The target was a DUF3718 domain-containing protein from Ferrimonas.

Target sequence: MKTLLLASAVLMTTTVGATEFVAADNSRETKLCMAAATANTLQMNVAIDRSGYKLQSIARGIACNDEPINFFAARYNDDQRVVDRLNRHSRTKAKVNITDLARNENKTIIIGGSAVQ

Starting antibody Fv, numbered sequentially along each chain: VH: QVQLVQSGAEVKKPGSSVKVSCKASGGTFGFRRFSWVRQAPGQGLEWMGWILTGAGTTNYAQKFQGRVIITADESSNTAYMELNSLKSEDTAVYYCAKHASPSDLDDDPNAFLIIAIWGQGTMVTVSS VL: DIVLTQTPLSLPVSLGDQASISCRSSQSLLAKIAELLFHWYLQKPGQSPKLLIYKASNRFSGVPDRFSGSGSGTDFTLKISRVEAEDLGVYFCSQPSLSLTYTFGAGTKLELK

This is the structural model for those sequences.
């Protein structure tokens, strides 16, 4: 093993408050999940546009850390507009008041996204 | 409180296939990650692969790629592992195991990474 | 593939002894990420494995407080402050890759002298 493997293992991270979110990979599904946890409405719009997915396909077809993206957003994102938008296009709506768990102080959260086949 | 109950022991001939079932009860089945792990007699644990139910996504250990097929049936809350082209060295106890959900670990967001709840195991004996 | 090296492979004890089991990972990760991925399992004789410690130091539900885990970087330790008969069995460490491929250590058999 060479030091080059360590350099190639640089992870994409985003910090919100004391919480650090770490992308497990560079897939568009994981990028959408990172945005679902951390983005404001404008940043989420950009992430959706760059993903190449339609919003309905995202809301119904993306899982983040093994839960539907709208539930994931409701758990971690404090911008209710992001949560509400995903909810409107989802099959099952997440409750909008599931917030106090995600922003634990000094936590590191690894994010992995998956698409329904 | 999830329980995993696996199908019974099997005796197989070399070159044949086996399909082991794992029925989940006491919790939700969709969007849950199930791993298959085997243990040869007197040996350690060897991860074979997982499935994410709901999404249908699988990931297989390289050693088993091409021989293992992991599937799930949402209507029966059952995961399956099929191992083809059996050899005598495939004699082992085969475990299904569910990865944790946040509710299993005080709402821990990293729970999906953790293999947490194990079935009772299924002995598969491959002999000529 | 990730290699997890456990030491010792066999640990003879008397009941009431302190016990310490080590595991070294070949995976080079930032220390806080390495901890999140590191877990311990106990397989008692004739039973399936059970989760014991997750994320290096957190006891799973029902695990007595005589079990403690620690470690950072590539080196992780499981300690038992006073071994009881129900603690006998094989201890496995595990650390998945970020792509969710899983490896187990070879195991440490905790057994009576």
């Amino acid at each position: 093993m060479k030091t080059l493997l360590l350099a190639s293992a640089v992870l994409m991270t985003t910090t919100v408050g004391a919480t650090e979110f770490v992308a497990a990979d560079n897939s568009r599904e994981t990028k959408l999940c990172m945005a679902a946890a951390t983005a404001n409405t404008l940043q989420m719009n950009v992430a959706i546009d760059r993903s190449g997915y339609k919003l309905q396909s995202i809301a119904r077809g993306i899982a983040c850390n093994d839960e539907p993206i709208n539930f994931f957003a409701a758990r971690y994102n404090d911008d209710q507009r992001v949560v509400d938008r995903l909810n409107r296009h989802s099959r099952t709506k997440a409750k909008v008041n599931i917030t106090d768990l995600a922003r634990n102080e000094n936590k590191t959260i690894i994010i992995g996204g998956s698409a329904v086949q | 409180q999830v329980q995993l109950v696996q199908s019974g022991a099997e005796v197989k001939k070399p070159g044949s296939s086996v399909k082991v079932s794992c029925k989940a009860s006491g919790g939700t089945f969709g969007f849950r990650r199930f791993s298959w792990v085997r243990q040869a007699p007197g040996q350690g644990l060897e991860w074979m692969g997982w499935i994410l139910t709901g999404a249908g996504t699988t990931n297989y250990a390289q050693k088993f790629q091409g021989r293992v097929i992991i599937t799930a049936d949402e209507s029966s809350n059952t995961a399956y592992m099929e191992l083809n082209s059996l050899k005598s060295e495939d004699t082992a106890v085969y475990y299904c195991a569910k990865h944790a959900s946040p509710s299993d670990l005080d709402d821990d967001p990293n729970a999906f990474l953790i293999i947490a709840i194990w079935g009772q195991g299924t002995m598969v004996t491959v002999s000529s | 593939d990730i290699v997890l090296t456990q030491t010792p492979l066999s640990l003879p004890v008397s009941l009431g002894d302190q016990a310490s089991i080590s595991c070294r990972s070949s995976q080079s990760l930032l220390a806080k990420i390495a901890e999140l991925l590191f877990h311990w399992y106990l397989q008692k004789p004739g039973q399936s494995p059970k989760l014991l410690i997750y994320k290096a130091s957190n006891r799973f539900s029902g695990v007595p407080d005589r079990f403690s885990g620690s470690g950072s970087g590539t080196d992780f330790t499981l300690k038992i402050s006073r071994v009881e008969a129900e603690d006998l069995g094989v201890y496995f460490c595990s650390q998945p890759s970020l792509s969710l491929t899983y490896t187990f250590g070879a195991g440490t058999k905790l057994e009576l002298k």

All structures and effects described here came from computational predictions assessed at the binding interface, not from measurements.

The first variant, VH F112L in CDR-H3, was expected to be a much weaker binder than the starting design. The phenylalanine had packed against N65 and D66 in a target loop, whereas the leucine could not be placed with confidence. That left its contacts unknown, but suggested that a smaller, branched side chain was a poor substitute for a flat aromatic ring here.

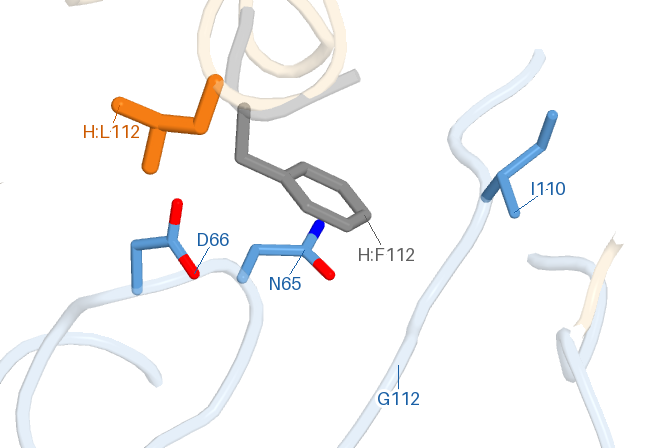
VH F112L beside target N65, D66, I110 and G112, with the old side chain in gray, the new one in orange and target residues in blue. Throughout, dashed lines are the polar contacts of just the one model drawn; the text goes by what most predictions agree on, which may be fewer bonds.

VL L37M, in CDR-L1, left predicted binding about the same. Leucine had rested against target I110, and the more flexible methionine made no consistent contact. Several other binder residues also covered I110, which may have made this one dispensable. The starting sequence remained the working design.

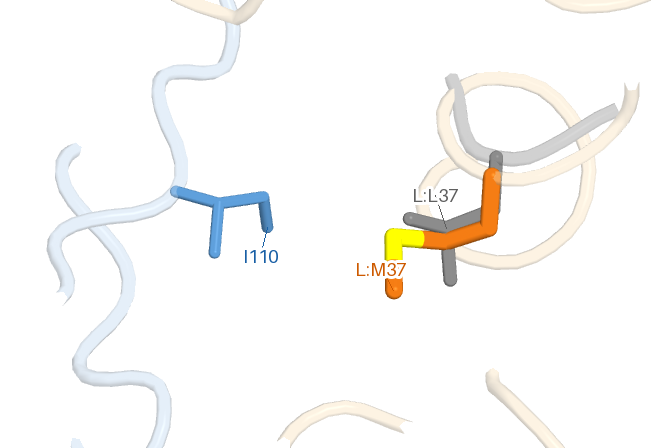
VL L37M with target I110.

With VL I33T, also in CDR-L1, the antibody was expected to be a weaker binder. Isoleucine had packed on V22 in a target strand, while threonine only grazed target I110. A shorter, more polar side chain probably covered this hydrophobic surface less well, and the mutation was dropped.

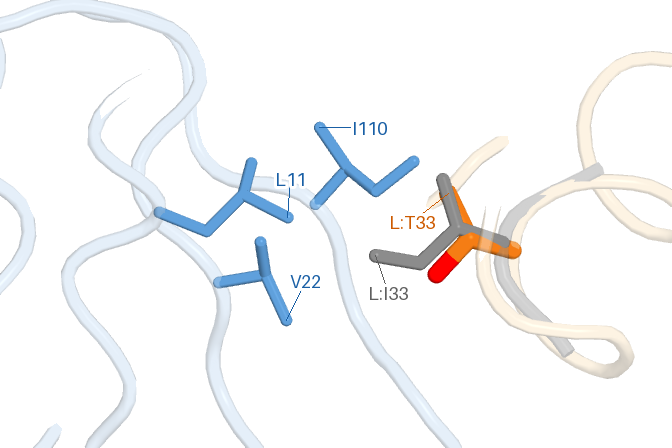
VL I33T with target L11, V22 and I110.

VL S28A made no appreciable difference to expected binding. Neither serine nor alanine at this CDR-L1 position held a steady contact with the target. Elsewhere, VH P109 lost its packing against target Y76, at no evident cost. Serine stayed.

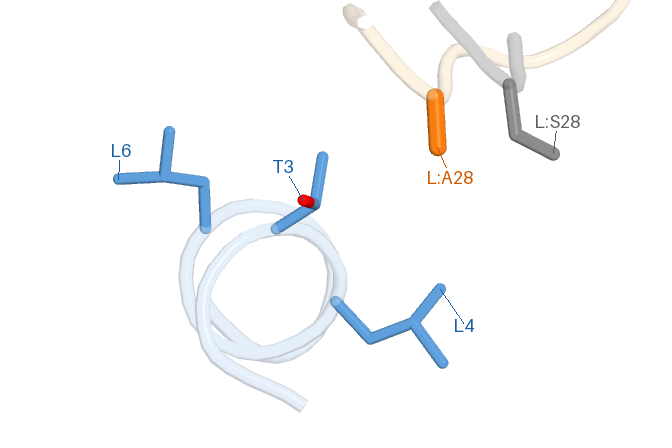
VL S28A with target T3, L4 and L6.

A weaker binder was predicted for VH P109F in CDR-H3. The proline had packed on target Y76 and I109, and its backbone had hydrogen bonded to target N65. Phenylalanine lay against target R75 and Y76 instead, giving up both I109 and the hydrogen bond, while VL L98 picked up target A24. Proline's compact, rigid ring may have held the loop in a shape that suited the lost contacts, and it was retained.

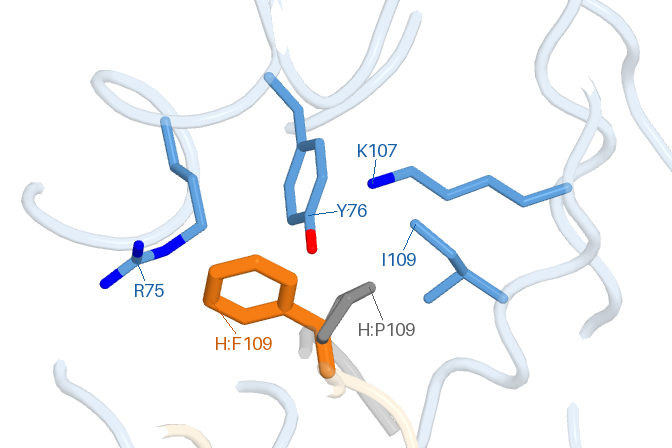
VH P109F with target R75, Y76, K107 and I109.

The VL S28Y variant was expected to bind about as well as the working design and was not kept. Where serine had made no stable contact, the much larger tyrosine just brushed target S8. Together with the alanine result, this suggested that the position lay outside the productive interface.

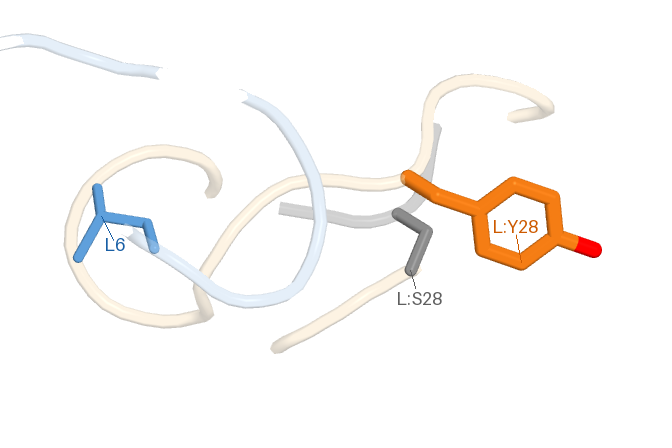
VL S28Y with target L6.

VH F112Y was expected to be a stronger binder, and it became the working design. Tyrosine preserved the ring's packing on target N65 and D66 and added hydrogen bonds to the backbone of target I110 and G112. Its hydroxyl was the likely reason, letting one side chain link the target's loop to the neighbouring strand. Unlike leucine, it added something without sacrificing the ring.

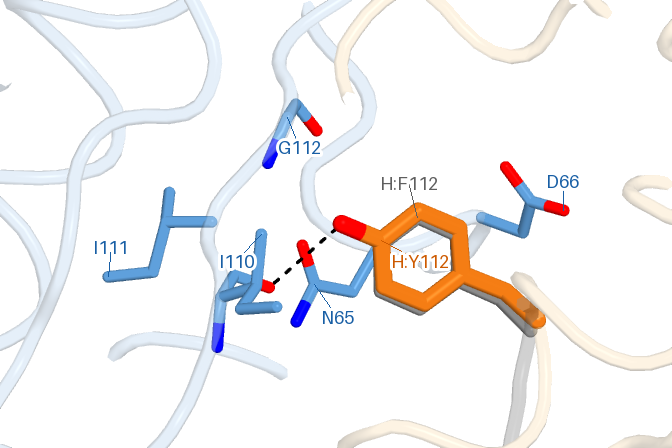
VH F112Y with target N65, D66, I110, I111 and G112.

Introducing VL A31D into CDR-L1 gave what was predicted to be a weaker binder, so alanine remained. Neither residue made a lasting contact with the target, and the contacts did not explain the result. An effect of the new negative charge on the loop's shape or electrostatics was only a possibility.

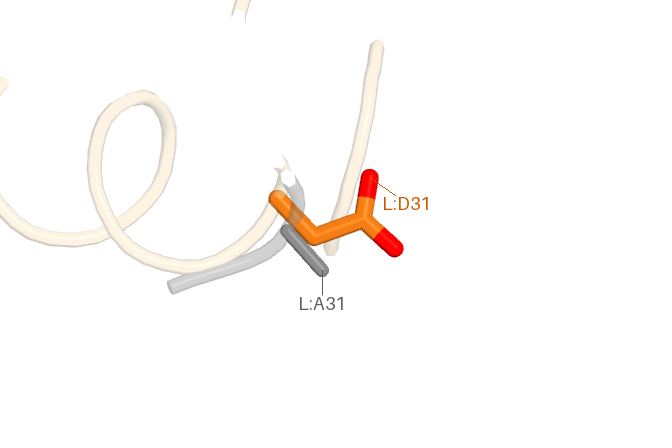
VL A31D, with no target residue close enough to be drawn.

For VH A55T in CDR-H2, the expectation was a stronger binder. Alanine had packed on target V116 and formed a backbone-to-backbone hydrogen bond with target Q117. Threonine kept both and also reached target A115, while VH Y112 gained packing on target I110. The extra bulk plausibly filled space beside the end of the target chain. This mutation joined VH F112Y in the working design.

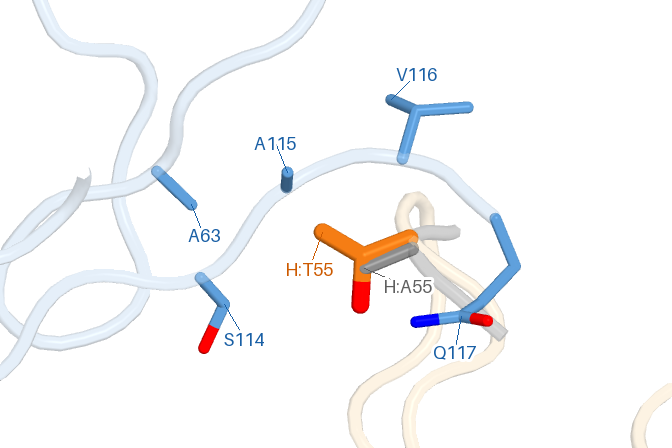
VH A55T with target A63, S114, A115, V116 and Q117.

Predicted binding was essentially unchanged by VH F31Y in CDR-H1. Tyrosine kept phenylalanine's packing on target A63 and P68 and extended it to D66 and E67. VH Y112 also gained a hydrogen bond to target N65, and VL L98 reached target A24. However, VH T55 lost target A115 and VH Y112 stopped packing on target I110. Gains and losses may have cancelled, and phenylalanine stayed.

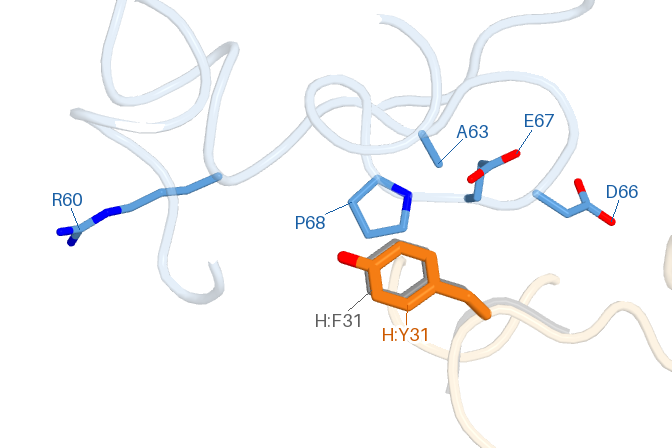
VH F31Y with target R60, A63, D66, E67 and P68.

VH G56H, in CDR-H2, was expected to be neither a stronger nor a weaker binder. Glycine and histidine both made only glancing contact with target Q117, so the added ring apparently found little to engage. A hydrogen bond between VH Y112 and target N65 appeared here too, but the variant was not carried forward.

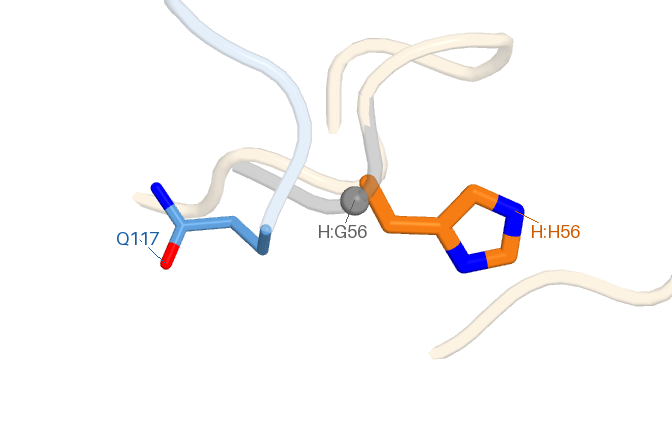
VH G56H with target Q117.

The CDR-H2 mutation VH L52T produced a design expected to be a much weaker binder, and it was discarded. Leucine had packed on target D66, and threonine both packed on it and hydrogen bonded to it. Meanwhile, VH T55 gained target S114 and VL L98 lost target I110. These shifts did not readily account for so large a drop. Leucine's hydrophobic bulk may have supported the loop or shielded the salt bridge between VH R33 and target D66 from water, roles a new hydrogen bond would not replace.

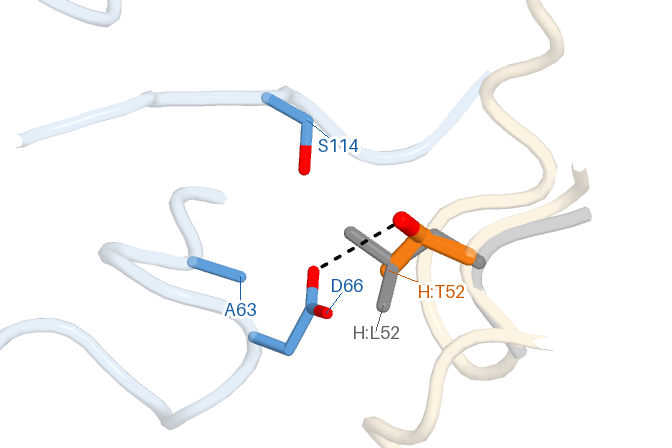
VH L52T with target A63, D66 and S114.

Changing CDR-H3 by VH N110Q was predicted to give a weaker binder. Glutamine retained asparagine's hydrogen bonds to the backbone of target T108 and I110, and added packing on target I109 and I110. Its neighbours paid for this: VH Y112 lost both its hydrogen bond and its packing with target I110, and VH L113 lost its packing there too. The extra methylene probably displaced the loop from the strand, so asparagine was kept.

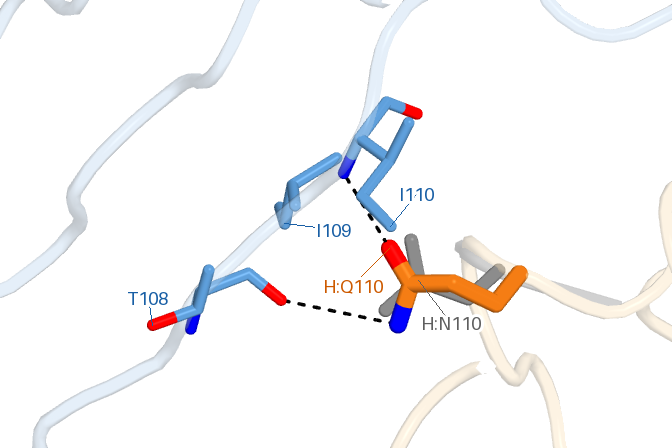
VH N110Q with target T108, I109 and I110.

VH T55L was expected to be a stronger binder than the working design and took its place. Leucine kept threonine's contacts with target A115, V116 and Q117 and also packed on target G61, A63 and S114. VH T58 gained backbone and side-chain hydrogen bonds to target Q117, and VL L98 gained target A24, although VH Y112 lost its packing on target I110. The progression from alanine through threonine to leucine suggested that this site rewarded reach and nonpolar surface, with no need for a hydroxyl.

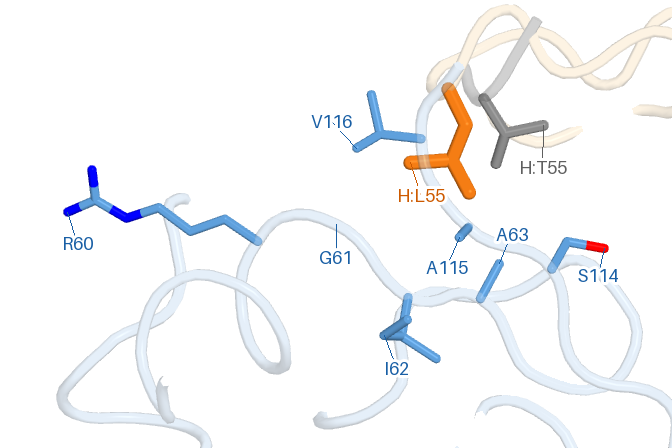
VH T55L with target R60, G61, I62, A63, S114, A115 and V116.

With VH L113I in CDR-H3, expected binding stayed about level. Both isomers packed on target I110, which seemed to accept either branching pattern, and leucine was retained.

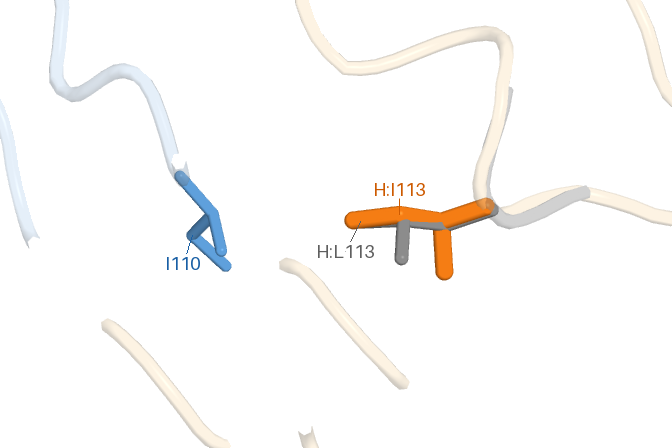
VH L113I with target I110.

The best design overall therefore differed from the start by VH F112Y and VH A55L, the latter reached by way of threonine. It had a confidently modelled interface and was expected to be a much stronger binder than the starting antibody.

Final sequence: VH: QVQLVQSGAEVKKPGSSVKVSCKASGGTFGFRRFSWVRQAPGQGLEWMGWILTGLGTTNYAQKFQGRVIITADESSNTAYMELNSLKSEDTAVYYCAKHASPSDLDDDPNAYLIIAIWGQGTMVTVSS VL: DIVLTQTPLSLPVSLGDQASISCRSSQSLLAKIAELLFHWYLQKPGQSPKLLIYKASNRFSGVPDRFSGSGSGTDFTLKISRVEAEDLGVYFCSQPSLSLTYTFGAGTKLELK

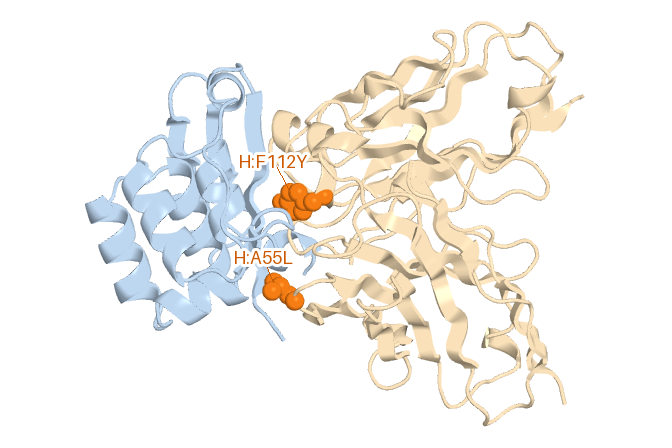
The whole final complex, with the target in pale blue, the binder in pale orange and side chains that differ from the start as orange spheres.

For this target, the predictions favored a binder that gripped both the N65–D66 loop and the strand around I110. That called for an aromatic ring at VH 112, best with tyrosine's hydroxyl to reach the target backbone, along with a short amide at VH 110 and proline at VH 109. In CDR-H2, they favored leucine at VH 52 against target D66, and leucine at VH 55 spanning target G61, A63 and S114–V116.

Hydrophobic side chains completed the modelled interface: isoleucine at VL 33 on target V22, either aromatic tested at VH 31 on target A63 and P68, and leucine or isoleucine at VH 113 on target I110. Salt bridges from VH R33 to target D66 and from VL K32 to target E20 persisted, though neither was tested. VL 28, VL 37 and VH 56 tolerated the substitutions tried but offered no gain.

The predictions argued against losing the ring at VH 112, shrinking VH 52 or VL 33 to threonine, enlarging VH 109 or VH 110, and placing aspartate at VL 31. They favored new contacts that left the main existing ones intact.